# Interface edits in a minibinder against Mediator subunit 31

A lone cysteine, surrounded by aromatic and acidic side chains, marked the binding site on the target, Mediator of RNA polymerase II transcription subunit 31 from Dothideomycetes. All structures and binding changes were predicted by a computational model, and none was measured.

Target sequence: MADHMQSTNRTTTATPTPPTMGPRDPDFYAGFSRFEIECEFVQALSNPLYIHHLALTKYLDDPAFIAYLAYLEYFRRPEYLKFLLYPAPTLRALELLQQDHFRKDAVNPAVIDALSQQSFEAATAGL

Starting 64-residue binder: MSAEERMQERLALAKGKPPEGGPSPKQVQRIMSSLAQAAKENPEFKKPFPEGLQESLEAIARAQ

Backbone model:
Amino acid sequence: MADHMQSTNRTTTATPTPPTMGPRDPDFYAGFSRFEIECEFVQALSNPLYIHHLALTKYLDDPAFIAYLAYLEYFRRPEYLKFLLYPAPTLRALELLQQDHFRKDAVNPAVIDALSQQSFEAATAGL
Amino acid sequence: MSAEERMQERLALAKGKPPEGGPSPKQVQRIMSSLAQAAKENPEFKKPFPEGLQESLEAIARAQ
């Protein structure tokens, strides 16, 4: 049994797919549509631990990623909003992430704790 | 939500179309990688993933 770690390209500058594979290939997104992936990503933002992860791994410092967050505001439109399990905390998190000071503060565990308290209160408010 | 209802939501998601514009396909792969990394580091986080997506994300994370 070879624990062959292959010198696989794990850098973000290289496409992980073969040269001929494109986004229309079902394997390019691991068999999921772009919309499925974006929906999962946006819903994950309702989890403050994921926001903290994005901050610690420097995703929130990347201008292209920040532009992606702005594009994802399309989930506010009624035809997309219906796919969110918890729309209020999800869209709140997405709104906060549009603010530069919030993205910079997200590495701070106290900020994440405060967001977690707000999310808990929002999730239980409809009881 | 029942398993039947969850399956039907996945089918509707598969047919959904994001609006015009938006990021490159590379950026979509970046959020997949981010989700995979987070799920690897935080077992509590990975529970919301659809099972097939989780397997694919774990394969990406295994490449390390």

Each mutant was made from the incumbent, the best binder so far, and compared with it.

## Glutamate 9 to arginine

Glu9, in binder helix 1, had no steady target contact. Arginine was predicted to bind better and was carried forward. It hydrogen-bonded to the backbone of target Phe83 and lay against Leu85, probably helped by its reach and its hydrogen-bond donors.

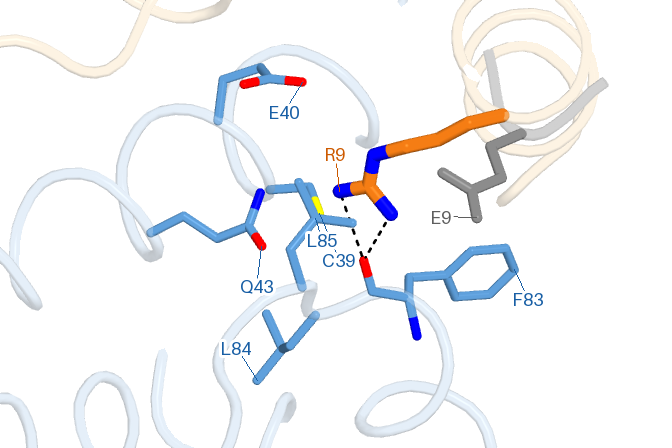
Glutamate 9 (gray) to arginine (orange), with target residues including Phe83 and Leu85 in blue. Throughout, dashed lines are the polar contacts of just the one model drawn; the text counts only contacts that most of the models share.

## Glycine 22, proline 23 and glutamate 44 to leucine

In the binder's first long loop, Gly22 grazed target Arg34 and Tyr71, while Pro23 made a backbone hydrogen bond to Arg34 and met Tyr68 and Tyr71. Binder Glu44, in helix 3, brushed target His53. The predicted loss was large. No reliable pose emerged to explain it.

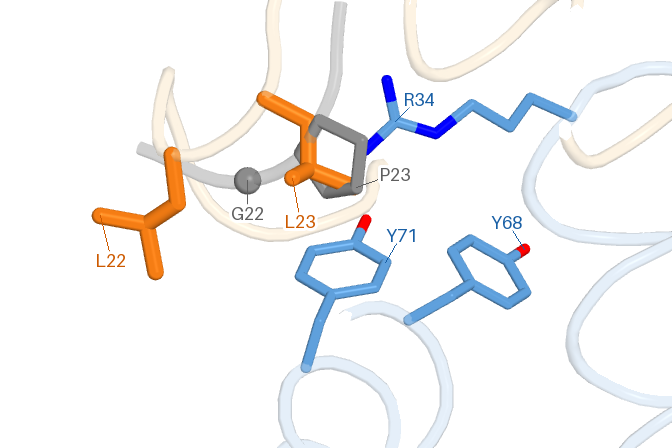
Glycine 22 and proline 23 to leucine, near target Arg34, Tyr68 and Tyr71.

## Glycine 22 to isoleucine

This mutant changed only Gly22, with its light contacts to target Arg34 and Tyr71. It was predicted to bind far worse, again without a reliable pose. The loop may need glycine's small size or unusual backbone angles.

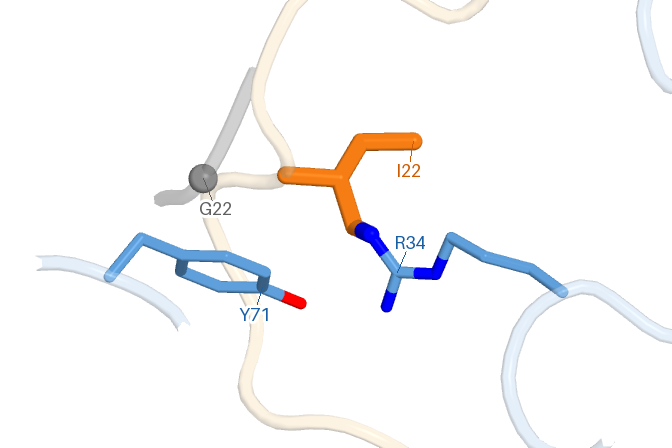
Glycine 22 to isoleucine, beside target Arg34 and Tyr71.

## Proline 25 to arginine

Pro25, early in binder helix 2, rested on target Pro23 and Phe28. The edit was predicted to diminish binding. Arginine met target Tyr29 instead, and binder Gln29 lost its hydrogen bond to target Phe28, suggesting that proline helped position the helix.

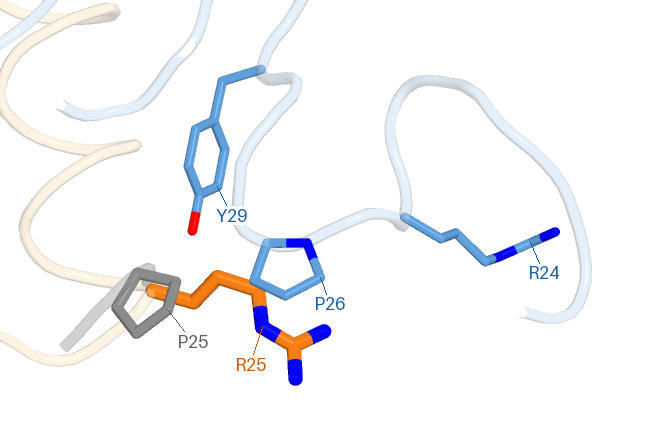
Proline 25 to arginine near target Tyr29, with the old binder laid onto the new pose.

## Proline 48 and phenylalanine 49 to leucine, leucine 53 to phenylalanine

Binder Pro48 (helix 3) made a backbone hydrogen bond to target Asn47, and loop residue Phe49 touched target Tyr50. Binder Leu53 (helix 4) lay on target Glu40, Phe41 and Ala44. A large predicted gain made this mutant the incumbent. Those contacts persisted, and Leu48 added target Leu49 and Tyr50. Extra hydrophobic burial may have helped, though no edit was isolated.

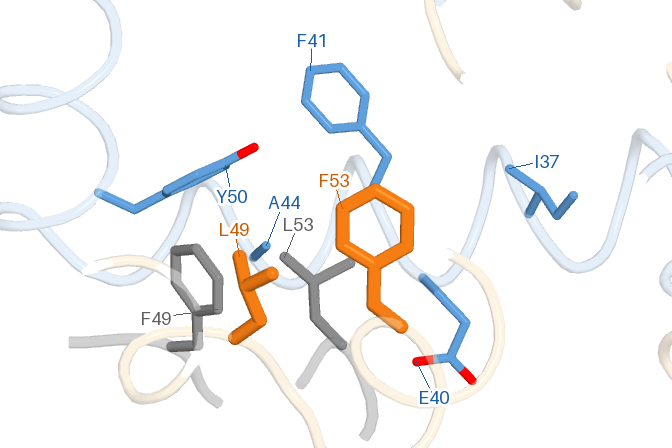
Leucine 53 to phenylalanine and phenylalanine 49 to leucine, with target Glu40, Phe41, Ala44 and Tyr50.

## Phenylalanine 53 to asparagine

Binder Phe53 covered target Glu40, Phe41 and Ala44. Asparagine left predicted binding about the same, and the incumbent stayed. Of those contacts only Glu40 remained, so the ring appeared dispensable.

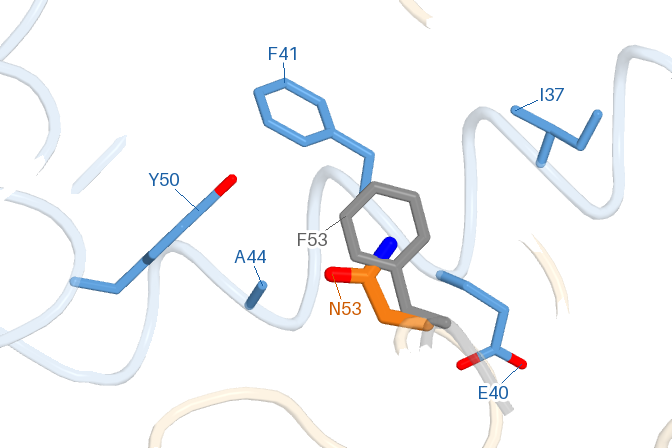
Phenylalanine 53 to asparagine, near target Glu40, Phe41 and Ala44.

## Proline 19 to tyrosine, proline 23 to aspartate, valine 28 to leucine

In the binder loop, Pro19 touched target Tyr74 and Tyr80, and Pro23 engaged target Arg34, Tyr68 and Tyr71. Binder Val28 (helix 2) met target Tyr29, Arg34 and Tyr68. The mutant was predicted to bind far worse. Its Tyr19 and Leu28 still reached the target, but Asp23 had no steady contact. Losing proline rings against tyrosine faces was one plausible cause.

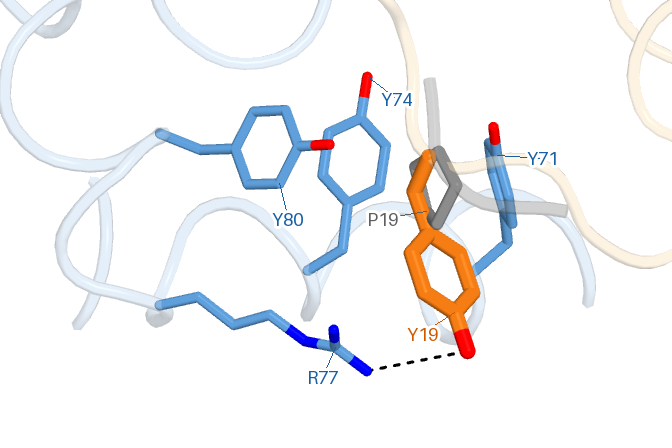
Proline 19 to tyrosine, among target Tyr71, Tyr74 and Tyr80.

## Leucine 13 to glycine

Leu13, in binder helix 1, nestled against target Phe35, Glu36, Cys39 and Phe83. Glycine brought a predicted loss. It only skimmed this patch, probably leaving hydrophobic surface uncovered and loosening the helix.

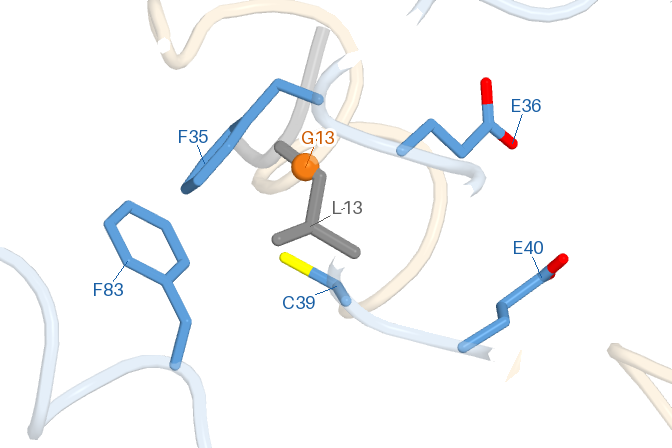
Leucine 13 to glycine, facing target Phe35, Cys39 and Phe83.

## Lysine 26 to glutamate, serine 34 to alanine, alanine 38 to aspartate

Along binder helix 2, Lys26 had no steady contact, Ser34 hydrogen-bonded to target Tyr59, and Ala38 grazed that tyrosine. Together the edits were predicted to boost binding and were kept. Asp38 hydrogen-bonded to target His53 and pressed against Tyr59, Ala34 retained a backbone bond, and Glu26 brushed target Phe28. The histidine bond was a plausible but unisolated contributor.

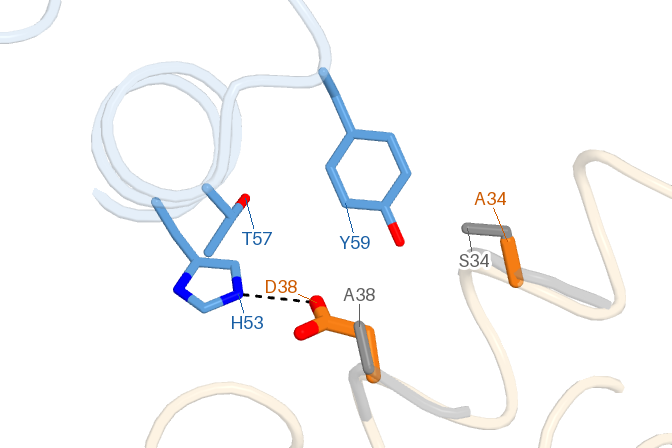
Alanine 38 to aspartate and serine 34 to alanine, with target His53 and Tyr59.

## Leucine 13 to methionine, lysine 17 to isoleucine, glycine 22 to phenylalanine

Binder Leu13 covered the patch around target Cys39. In the loop, Lys17 made a backbone bond to target Tyr80, and Gly22 skimmed target Arg34 and Tyr71. A large predicted loss followed. Met13 and Ile17 preserved the old contacts, while Phe22 met target Ala67. Suspicion fell on position 22, given the earlier isoleucine result.

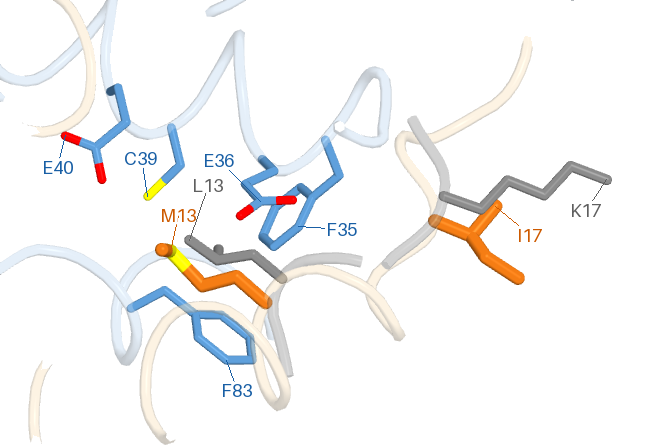
Leucine 13 to methionine and lysine 17 to isoleucine, with target Phe35, Cys39 and Phe83.

## Arginine 10 to phenylalanine

Arg10, in binder helix 1, lay on target Phe32 and formed a salt bridge with Glu36. Phenylalanine was predicted to bind worse. It scarcely reached Glu36, and the missing charge pair was the likely cost.

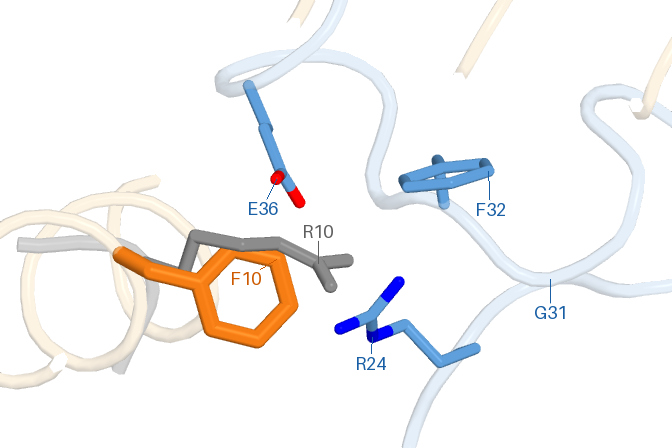
Arginine 10 to phenylalanine, near target Phe32 and Glu36.

## Leucine 13 to phenylalanine, alanine 14 to leucine, proline 18 to valine

In binder helix 1, Leu13 occupied the target's Cys39 patch and Ala14 grazed target Ser33. Loop residue Pro18 met target Arg34, Phe35 and Tyr74. The combination was predicted to diminish binding. Phe13 and Val18 kept the same partners and Leu14 gained target Pro26, so their contacts did not explain the loss.

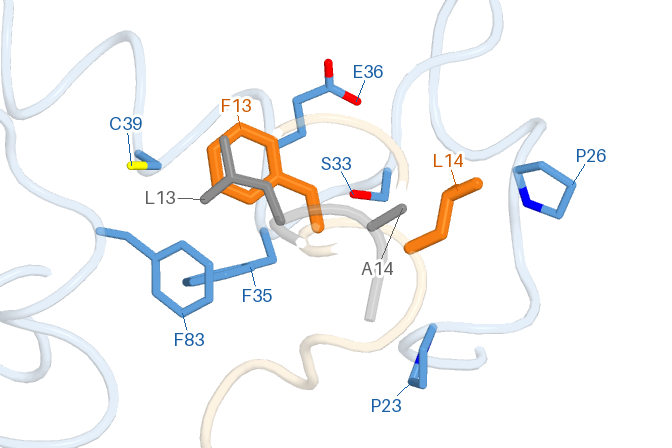
Leucine 13 to phenylalanine and alanine 14 to leucine, with target Pro26, Phe35 and Cys39.

## Arginine 10 to proline, glycine 52 to glutamate, alanine 59 to methionine

Binder Arg10 paired with target Glu36; in helix 4, Gly52 brushed target Glu40 and Ala59 touched target Phe32. This mutant was predicted to bind far worse. Met59 kept its partner, but the salt bridge vanished and Glu52 sat close to the like charge of Glu40. Both effects could have contributed, as could helix distortion by proline.

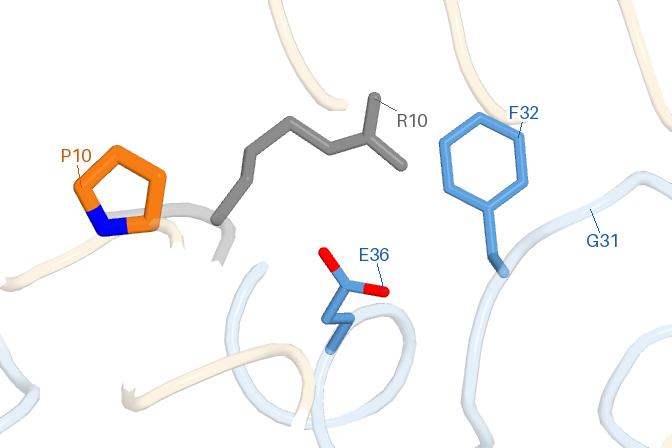
Arginine 10 to proline, beside target Phe32 and Glu36.

## Arginine 10 to tyrosine

Here Arg10, the partner of target Phe32 and Glu36, was edited alone. The predicted loss was large. Tyrosine only grazed Glu36, again implicating the salt bridge. Two hydrogen bonds from binder helix 2 also disappeared, perhaps explaining why it fared worse than phenylalanine.

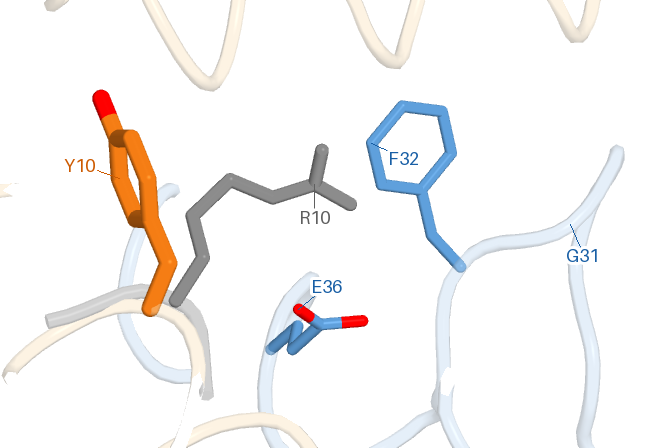
Arginine 10 to tyrosine, with target Phe32 and Glu36.

## Arginine 9 to asparagine

Binder Arg9 engaged target Leu85 and the Phe83 backbone. Asparagine was predicted to diminish binding sharply. It made no steady contact, and neighboring Arg10 lost packing against target Phe32 and Glu36. Although a hydrogen-bond donor, asparagine was probably too short.

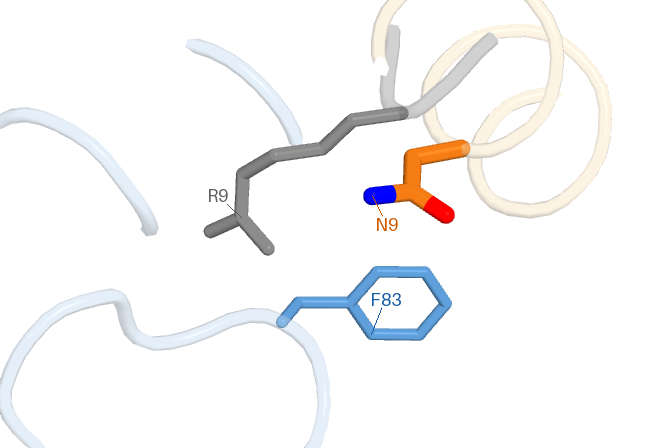
Arginine 9 to asparagine near target Phe83, with the old binder laid onto the new pose.

## Glutamate 55 to aspartate

Glu55, in binder helix 4, lightly touched target Phe32. Predicted binding was essentially unchanged, and the incumbent was retained. Aspartate kept the same charge and faint contact, consistent with a peripheral position.

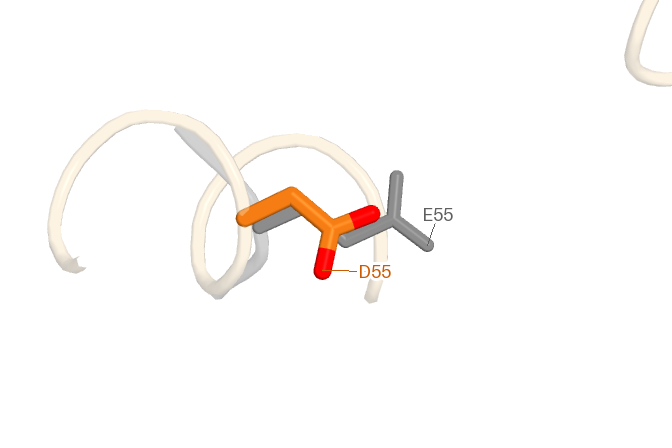
Glutamate 55 to aspartate, with no target residue close enough to draw.

## The final design and what the predictions favored

The best design was predicted to bind far better than the start, with a confidently modelled interface. It carried glutamate 9 to arginine, lysine 26 to glutamate, serine 34 to alanine, alanine 38 to aspartate, proline 48 to leucine, phenylalanine 49 to leucine and leucine 53 to phenylalanine.

Final sequence: MSAEERMQRRLALAKGKPPEGGPSPEQVQRIMSALAQDAKENPEFKKLLPEGFQESLEAIARAQ

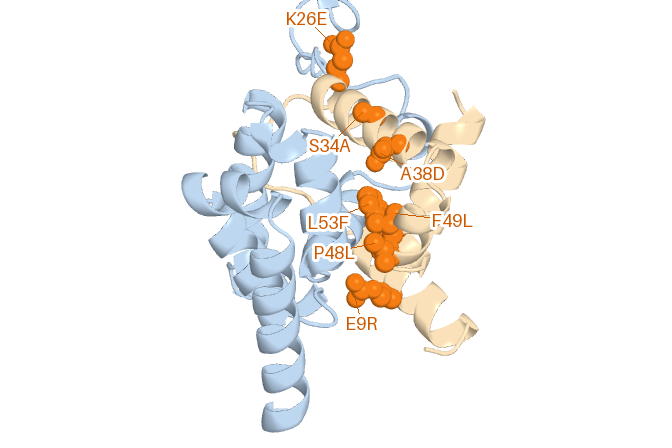
The final complex, with the target pale blue, the binder pale orange and side chains differing from the start as orange spheres.

In binder helix 1, the predictions favored arginine at 9 to reach the target's Phe83 backbone, arginine at 10 to pair with Glu36, and leucine at 13 to cover the Cys39 patch. Further along, they favored glycine at 22 and proline at 25. Support came only from combined edits for prolines at 18, 19 and 23 against the target's tyrosines, aspartate at 38 beside His53, and leucines at 48 and 49 near Tyr50. Binder positions 53 and 55 tolerated the replacements tried.

The predictions argued against replacing either arginine, removing the side chain at 13 or adding bulk at 22. Less certainly, they disfavored an acidic residue next to target Glu40.